The target is a nitroreductase TM1586 domain-containing protein from Lachnospiraceae, possibly a single domain of it: MVFSKKIYLSPDIKKDYRKYMRSLKMNKSGFLLYLVVFLEGENSLSLVHNSIFLNNYRKSDALIVGLALGKKAGINLIGNIVEDTYKKRNDFEYYSFFKSEEA

The starting design is a 74-residue minibinder: GEAERRRVFRILREALRRAEEAWNEQDRAREGLSVEERRRRPPPQLRIEQRPGEKDVVFIFPTLEGELALRYRV

Predicted starting complex, target first:
């Protein structure tokens, strides 16, 4: 499980970040925890419930770029990422947006 | 410039609103499914794709009838 250095967090996650990171590392489900996942090979952003991600094990291309409590908060994070990418790059090349920050 | 950026963001916000509505609709539809039916059909996920060089942004969402693709020109 690989996390971006430029990870987006909903406000509820920010307040209790260690709890949600621990839950993910312990492979626990049952929270309304959603992941925003960047898939390099597809240049795509996906919003998935943590149980789907953990059960389906999307490993080779997956970079976790967001954590949100609830699907509405997750959709909002996707909007922020897309807007920030466009503001900075004037395109939607998420690979370049996130990889430029990995140094 | 500024006018172009405002147009792009308005389009993106509308696309996200439509995606949330579609997601909510699928959540409601899944409430009526049996355990076996839910097991065969994955819960909703939202995927956003853009091909290099294209201006369209595609929101992809699985539904009970198949995939729903919402395409927006930005």

The binder's first helix lies along a helical face of the target that runs from K71 to Y86, while its first strand pairs with the target strand carrying L45 and L47. All structures and binding effects described here come from computer prediction, and none from a laboratory measurement. Each step makes substitutions in the current lead, initially the starting design, and is compared with it.

Step 1. What does F9V + R13E do in the binder's first helix?

Prediction: The modelled interaction gets weaker, so the starting design stays. V9 still touches target E83 but no longer reaches Y86 as the phenylalanine did. E13 gives up the arginine's salt bridge to E83 and puts an acid near an acid. Binder R47 also loses its bridge to target E42. Lost packing and reversed charge could both contribute.

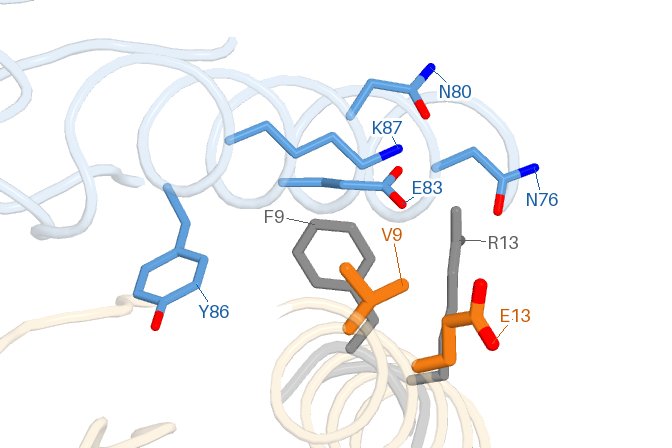
F9V + R13E near target E83 and Y86, with old side chains in gray, new ones in orange and target residues in blue. In every panel, a dashed line is a polar contact in that particular model; only those that persist from model to model count as bonds in the text.

Step 2. How does the design fare with V8W + L16Y + D27Q, spread along that helix?

Prediction: Computed binding goes down sharply, and the variant is dropped. Originally V8 rests against target Y86, L16 lies on I75 and D27 pairs with K71. The variant cannot be placed reliably, so its contacts are unknown. The large rings may crowd the interface, and glutamine removes a charge, but the effects cannot be separated.

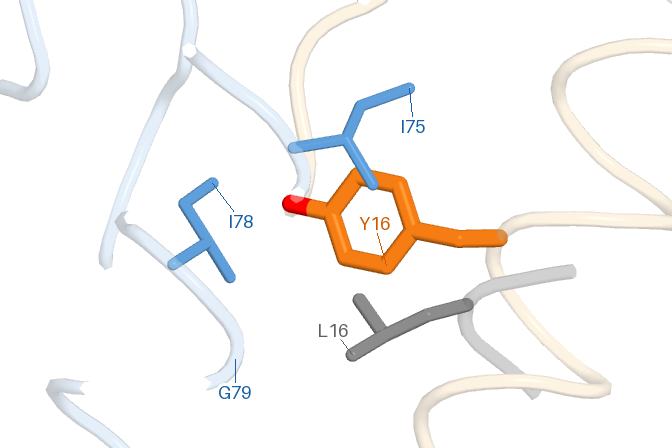
L16Y beside target I75, I78 and G79, with the variant overlaid on the earlier pose.

Step 3. What follows from R5D + F9W in the helix plus I48L in the first strand?

Prediction: Predicted binding is about the same, and nothing is kept. D5 hydrogen-bonds to target Y86 where arginine leaned on it, and the larger W9 adds K87 to its contacts with E83 and Y86. L48 keeps the backbone pairing with target L45 but shifts its packing from I78 to L45 and Y94. Binder R47 loses its salt bridge, and the new contacts bring no net gain.

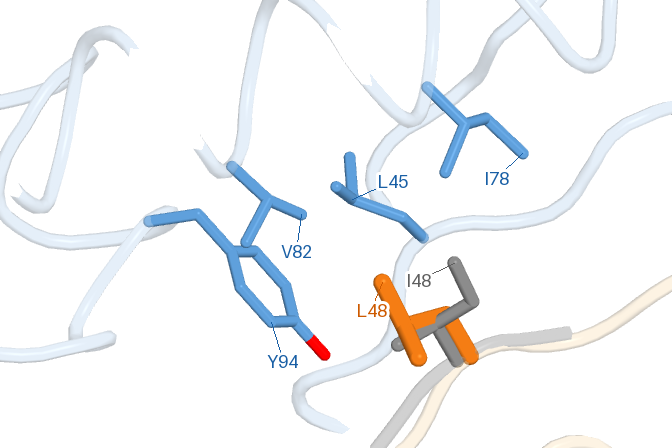
I48L among target L45, I78, V82 and Y94.

Step 4. What about V8I alone, early in the helix?

Prediction: Computed binding holds steady, leaving the current lead in place. Isoleucine sits against target Y86 just as valine does, so either branched hydrophobic side chain appears to suit that ring.

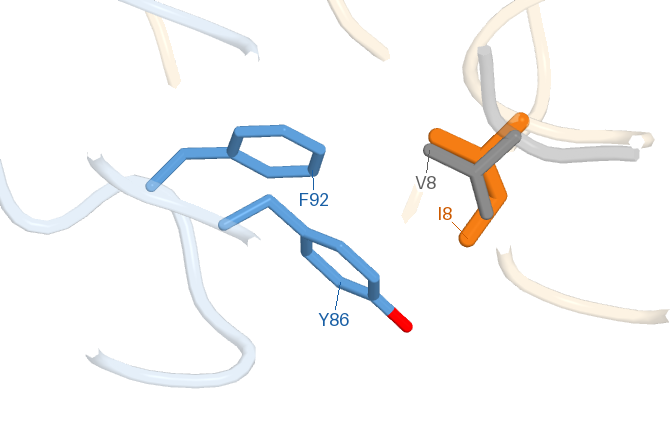
V8I next to target Y86 and F92.

Step 5. What happens with V8T + Q45D, the latter in the loop before the first strand?

Prediction: This variant is a poorer predicted binder and is set aside. T8 still meets target Y86, and D45 retains the contact with V48 while adding a hydrogen bond to Y57. Binder R47 loses its bridge to target E42, but that also happens harmlessly in step 3. Threonine's hydroxyl may be unwelcome in a hydrophobic spot, though the contacts do not settle the cause.

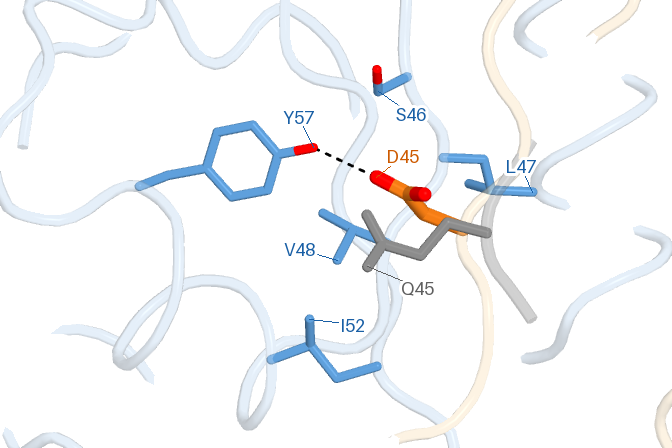
Q45D near target V48, I52 and Y57.

Step 6. What comes of R5S in the helix with R47K + Q50Y in the strand?

Prediction: The modelled interaction is essentially unchanged, so the starting design remains. Small S5 only grazes target Y86, while K47 preserves arginine's salt bridge to E42 and contact with S44. Y50 stays against target F92 but loses the hydrogen bond to N43. Together with step 3, this suggests that position 5 is forgiving.

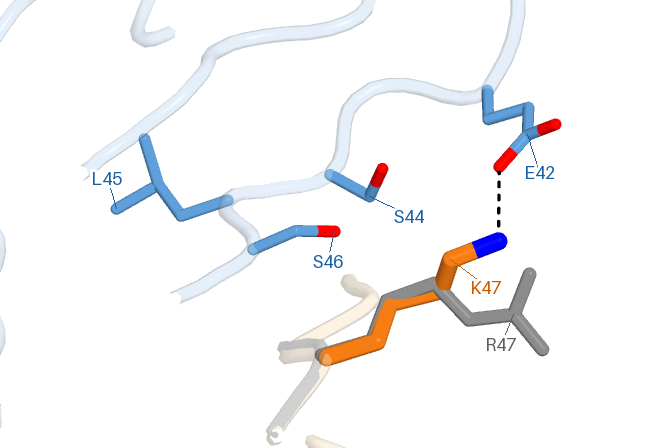
R47K beside target E42 and S44.

Step 7. What is the effect of N24D + Q45E, in the helix and loop respectively?

Prediction: Predicted binding stays level, and neither substitution is retained. D24 turns a hydrogen bond with target K71 into a salt bridge. E45 stays on target V48 and gains a hydrogen bond to Y57, while binder R47 loses its bridge to E42. Since an acid at 45 is tolerated here, its charge alone probably does not explain step 5.

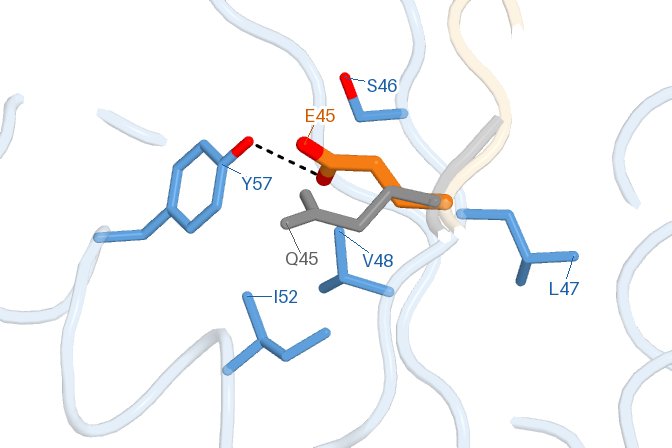
Q45E near target V48, I52 and Y57.

Step 8. How does V8I + N24D fare when joined by E49Q in the strand?

Prediction: Predicted binding is stronger, and this becomes the current lead. I8 stays on target Y86, and D24 forms a salt bridge with K71. Binder E49 sat close to the like-charged target E42, whereas neutral Q49 hydrogen-bonds to that residue's backbone and touches S44. Relief of repulsion is a plausible explanation, given steps 4 and 7, but E49Q is not tested alone.

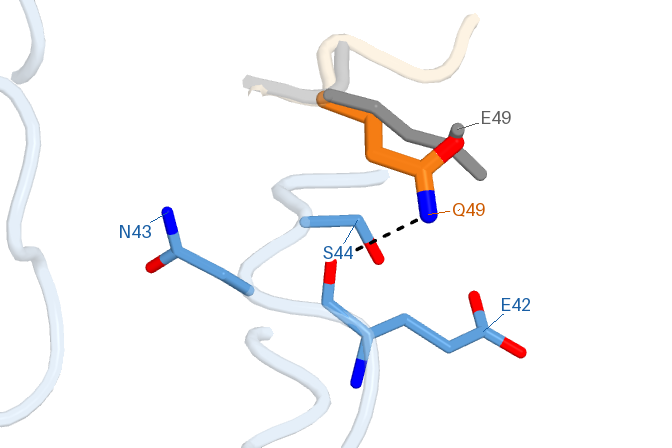
E49Q beside target E42, N43 and S44.

Step 9. What does A19I in the helix do together with P43L in the loop?

Prediction: Computed binding goes up, and both substitutions are carried forward. Position 19 has no steady target contact before or after, and L43 lies against target I52 as proline did. Binder Q49 even loses its hydrogen bond, and Q50 its contact with target F92. The contacts do not explain the gain, although leucine may fit I52 better or isoleucine may steady the binder's fold.

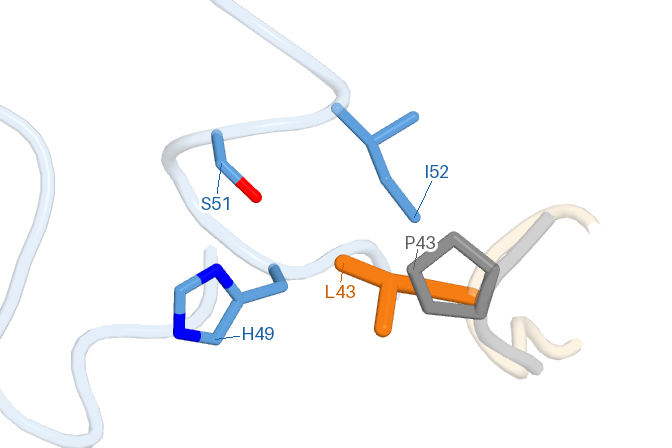
P43L near target H49, S51 and I52.

Step 10. What if D24N restores the original helix residue?

Prediction: The design is an equally good predicted binder, or nearly so, and D24 stays. In the current lead, aspartate forms salt bridges with target K71 and K72, while asparagine offers a hydrogen bond to K71. A neutral polar partner seems sufficient here.

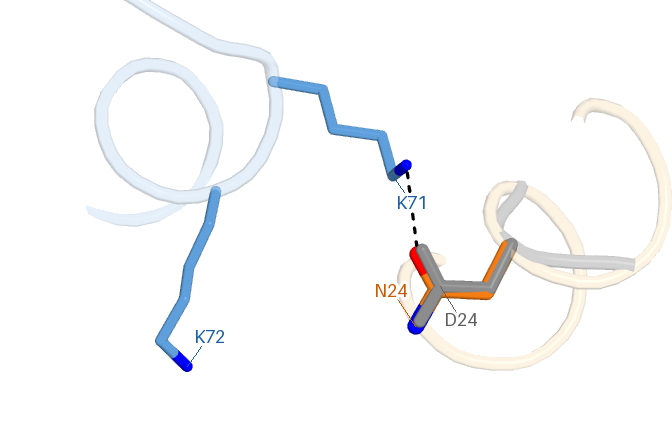
D24N facing target K71 and K72.

Step 11. How does the strand take R47H?

Prediction: Computed binding hardly moves, and arginine is retained. Histidine exchanges the salt bridge to target E42 and the contact with S44 for a hydrogen bond to S46, while binder Q45 gains contact with target I52. The salt bridge therefore looks replaceable.

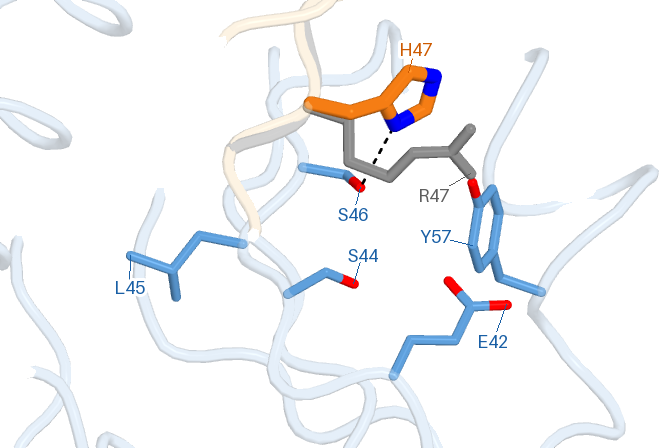
R47H near target E42, S44 and S46.

Step 12. What results from I8V + L12F in the helix with Q50N in the strand?

Prediction: The modelled interaction remains much as it was, as does the current lead. V8 touches target Y86 and F92 just like isoleucine. F12 keeps V82 but trades G79 and E83 for F92. N50 adds backbone pairing with target N43, a hydrogen bond to Y94 and contact with F92, which binder V57 now leaves. The rearrangements may offset one another.

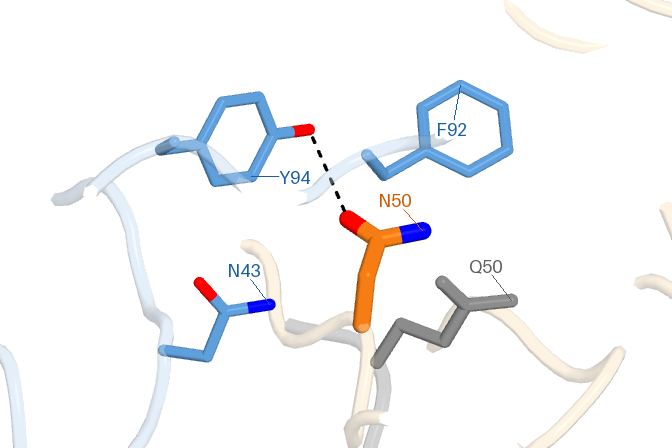
Q50N among target N43, F92 and Y94.

Step 13. What about R13K + Q45H, in the helix and loop?

Prediction: No real change in binding is expected, and the pair is not kept. By now R13 only brushes target E83, and lysine does likewise. H45 rests on target V48 as glutamine does, suggesting that this loop position accepts varied polar side chains.

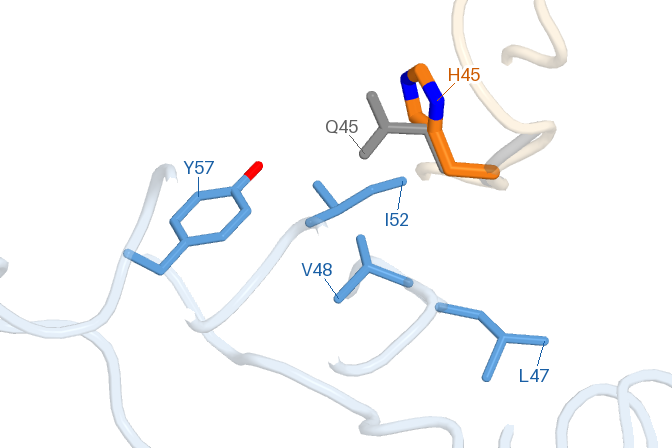
Q45H near target V48, I52 and Y57.

Step 14. What does lengthening a helix side chain with D27E do?

Prediction: Predicted binding is comparable, so D27 remains. Glutamate maintains the salt bridge to target K71, although binder E20 loses its own to K72. Either acid appears able to reach the flexible lysine.

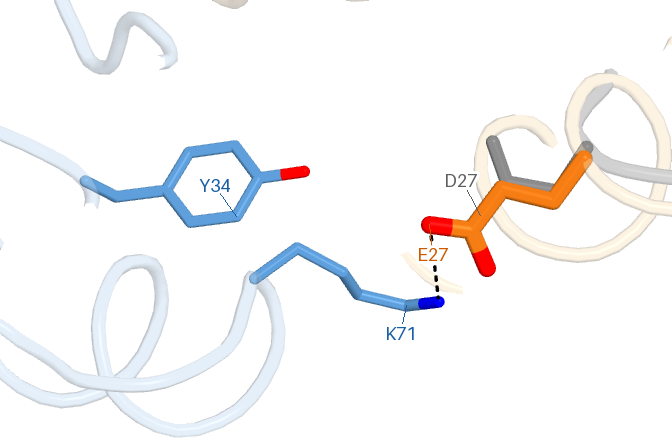
D27E near target Y34 and K71.

Step 15. And R13K by itself?

Prediction: Computed binding again stays about level, and R13 is kept. Both side chains make only glancing contact with target E83, so this swap within the helix preserves the charge and disturbs little.

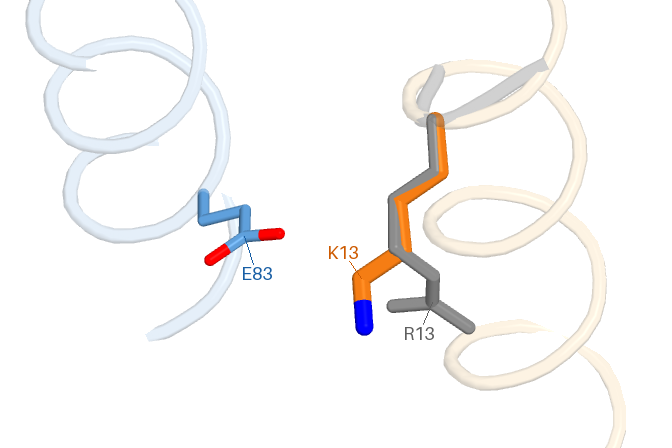
R13K beside target E83.

Step 16. What happens with W23Y in the helix plus L46E in the strand?

Prediction: The variant is expected to be a much weaker binder and is discarded. Y23 keeps target K71 but loses tryptophan's packing on Y34 and L47. E46 abandons the backbone pairing with target L47 and instead engages Y34 and K71. The pose shifts: binder I48 now pairs with target L47, and binder E20, D24 and D27 lose their salt bridges. A smaller ring and a charge in a hydrophobic region may both disrupt the fit.

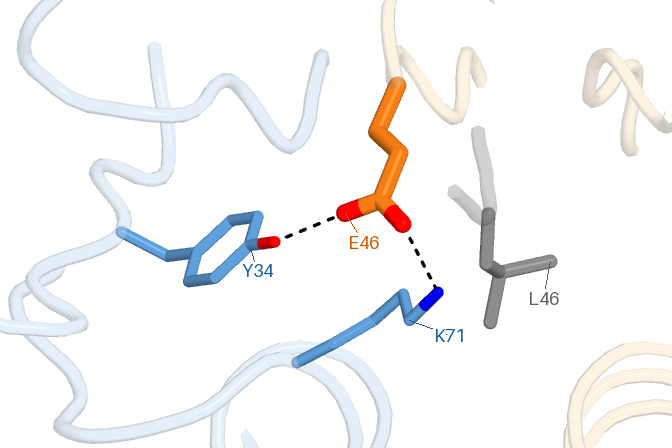
L46E near target Y34 and K71, with the old binder overlaid on the new pose.

Step 17. What does A29L do, late in the helix?

Prediction: The modelled interaction gets stronger, making this the current lead. Neither alanine nor leucine steadily touches the target, though distant binder R13 gains a hydrogen bond to target N80. The effect is presumably indirect, perhaps through better packing within the binder.

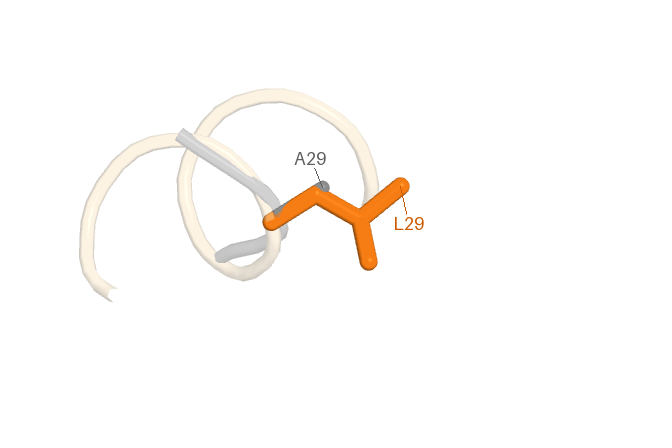
A29L, with no target residue close enough to be drawn.

Step 18. What comes of D27H in the helix with L46V in the strand?

Prediction: Predicted binding is weaker, so the current lead stands. H27 loses the salt bridge to target K71 and finds no steady replacement. V46 preserves the backbone pairing with target L47 and also packs against it. The missing acid is the likelier cause, consistent with glutamate being tolerated at 27, but neither substitution is isolated.

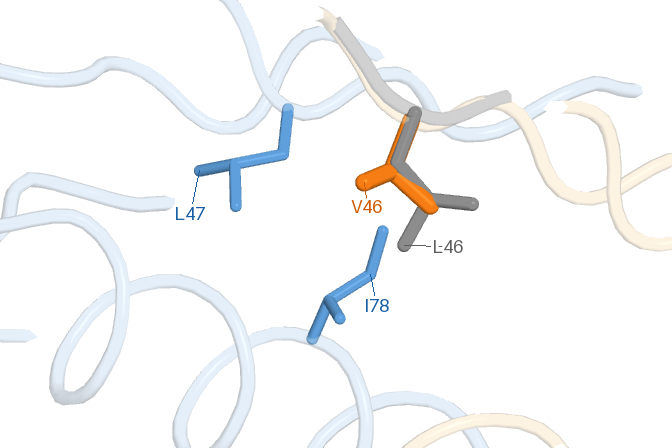
L46V near target L47 and I78.

The best design overall comes from step 17 and carries V8I + A19I + N24D + A29L + P43L + E49Q. It is expected to be a far stronger binder than the starting design, and its interface is modelled with confidence.

Its sequence is: GEAERRRIFRILREALRRIEEAWDEQDRLREGLSVEERRRRPLPQLRIQQRPGEKDVVFIFPTLEGELALRYRV

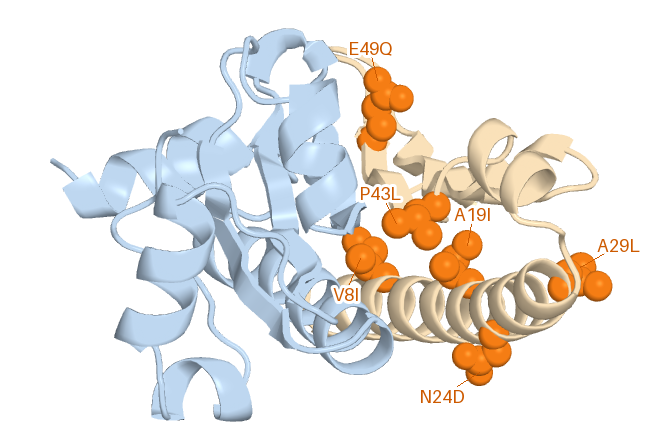
The final complex, with the target in pale blue, the binder in pale orange and side chains that differ from the start as orange spheres.

What does this target want from a binder?

The predictions favor a hydrophobic helix face: valine or isoleucine at 8 and an aromatic at 9 against target Y86, leucine or phenylalanine at 12 on V82, leucine at 16 on I75, and tryptophan at 23 against Y34 and L47. Acids at binder positions 20 and 27 complement target K72 and K71, while 24 takes aspartate or asparagine, and 13 arginine or lysine near E83.

In the strand, they favor hydrophobic residues at 46 and 48, with backbones paired to target L47 and L45, and neutral glutamine at 49 near E42. Binder positions 5, 45, 47 and 50 look permissive. Larger hydrophobic residues at 19, 29 and 43 accompany predicted gains, though only A29L is tested alone.

The changes to avoid are inferred from combined substitutions: tryptophan or threonine at 8, a small residue at 9, tyrosine at 16 or 23, an acid at 13, 46 or 49, and loss of the acid at 27.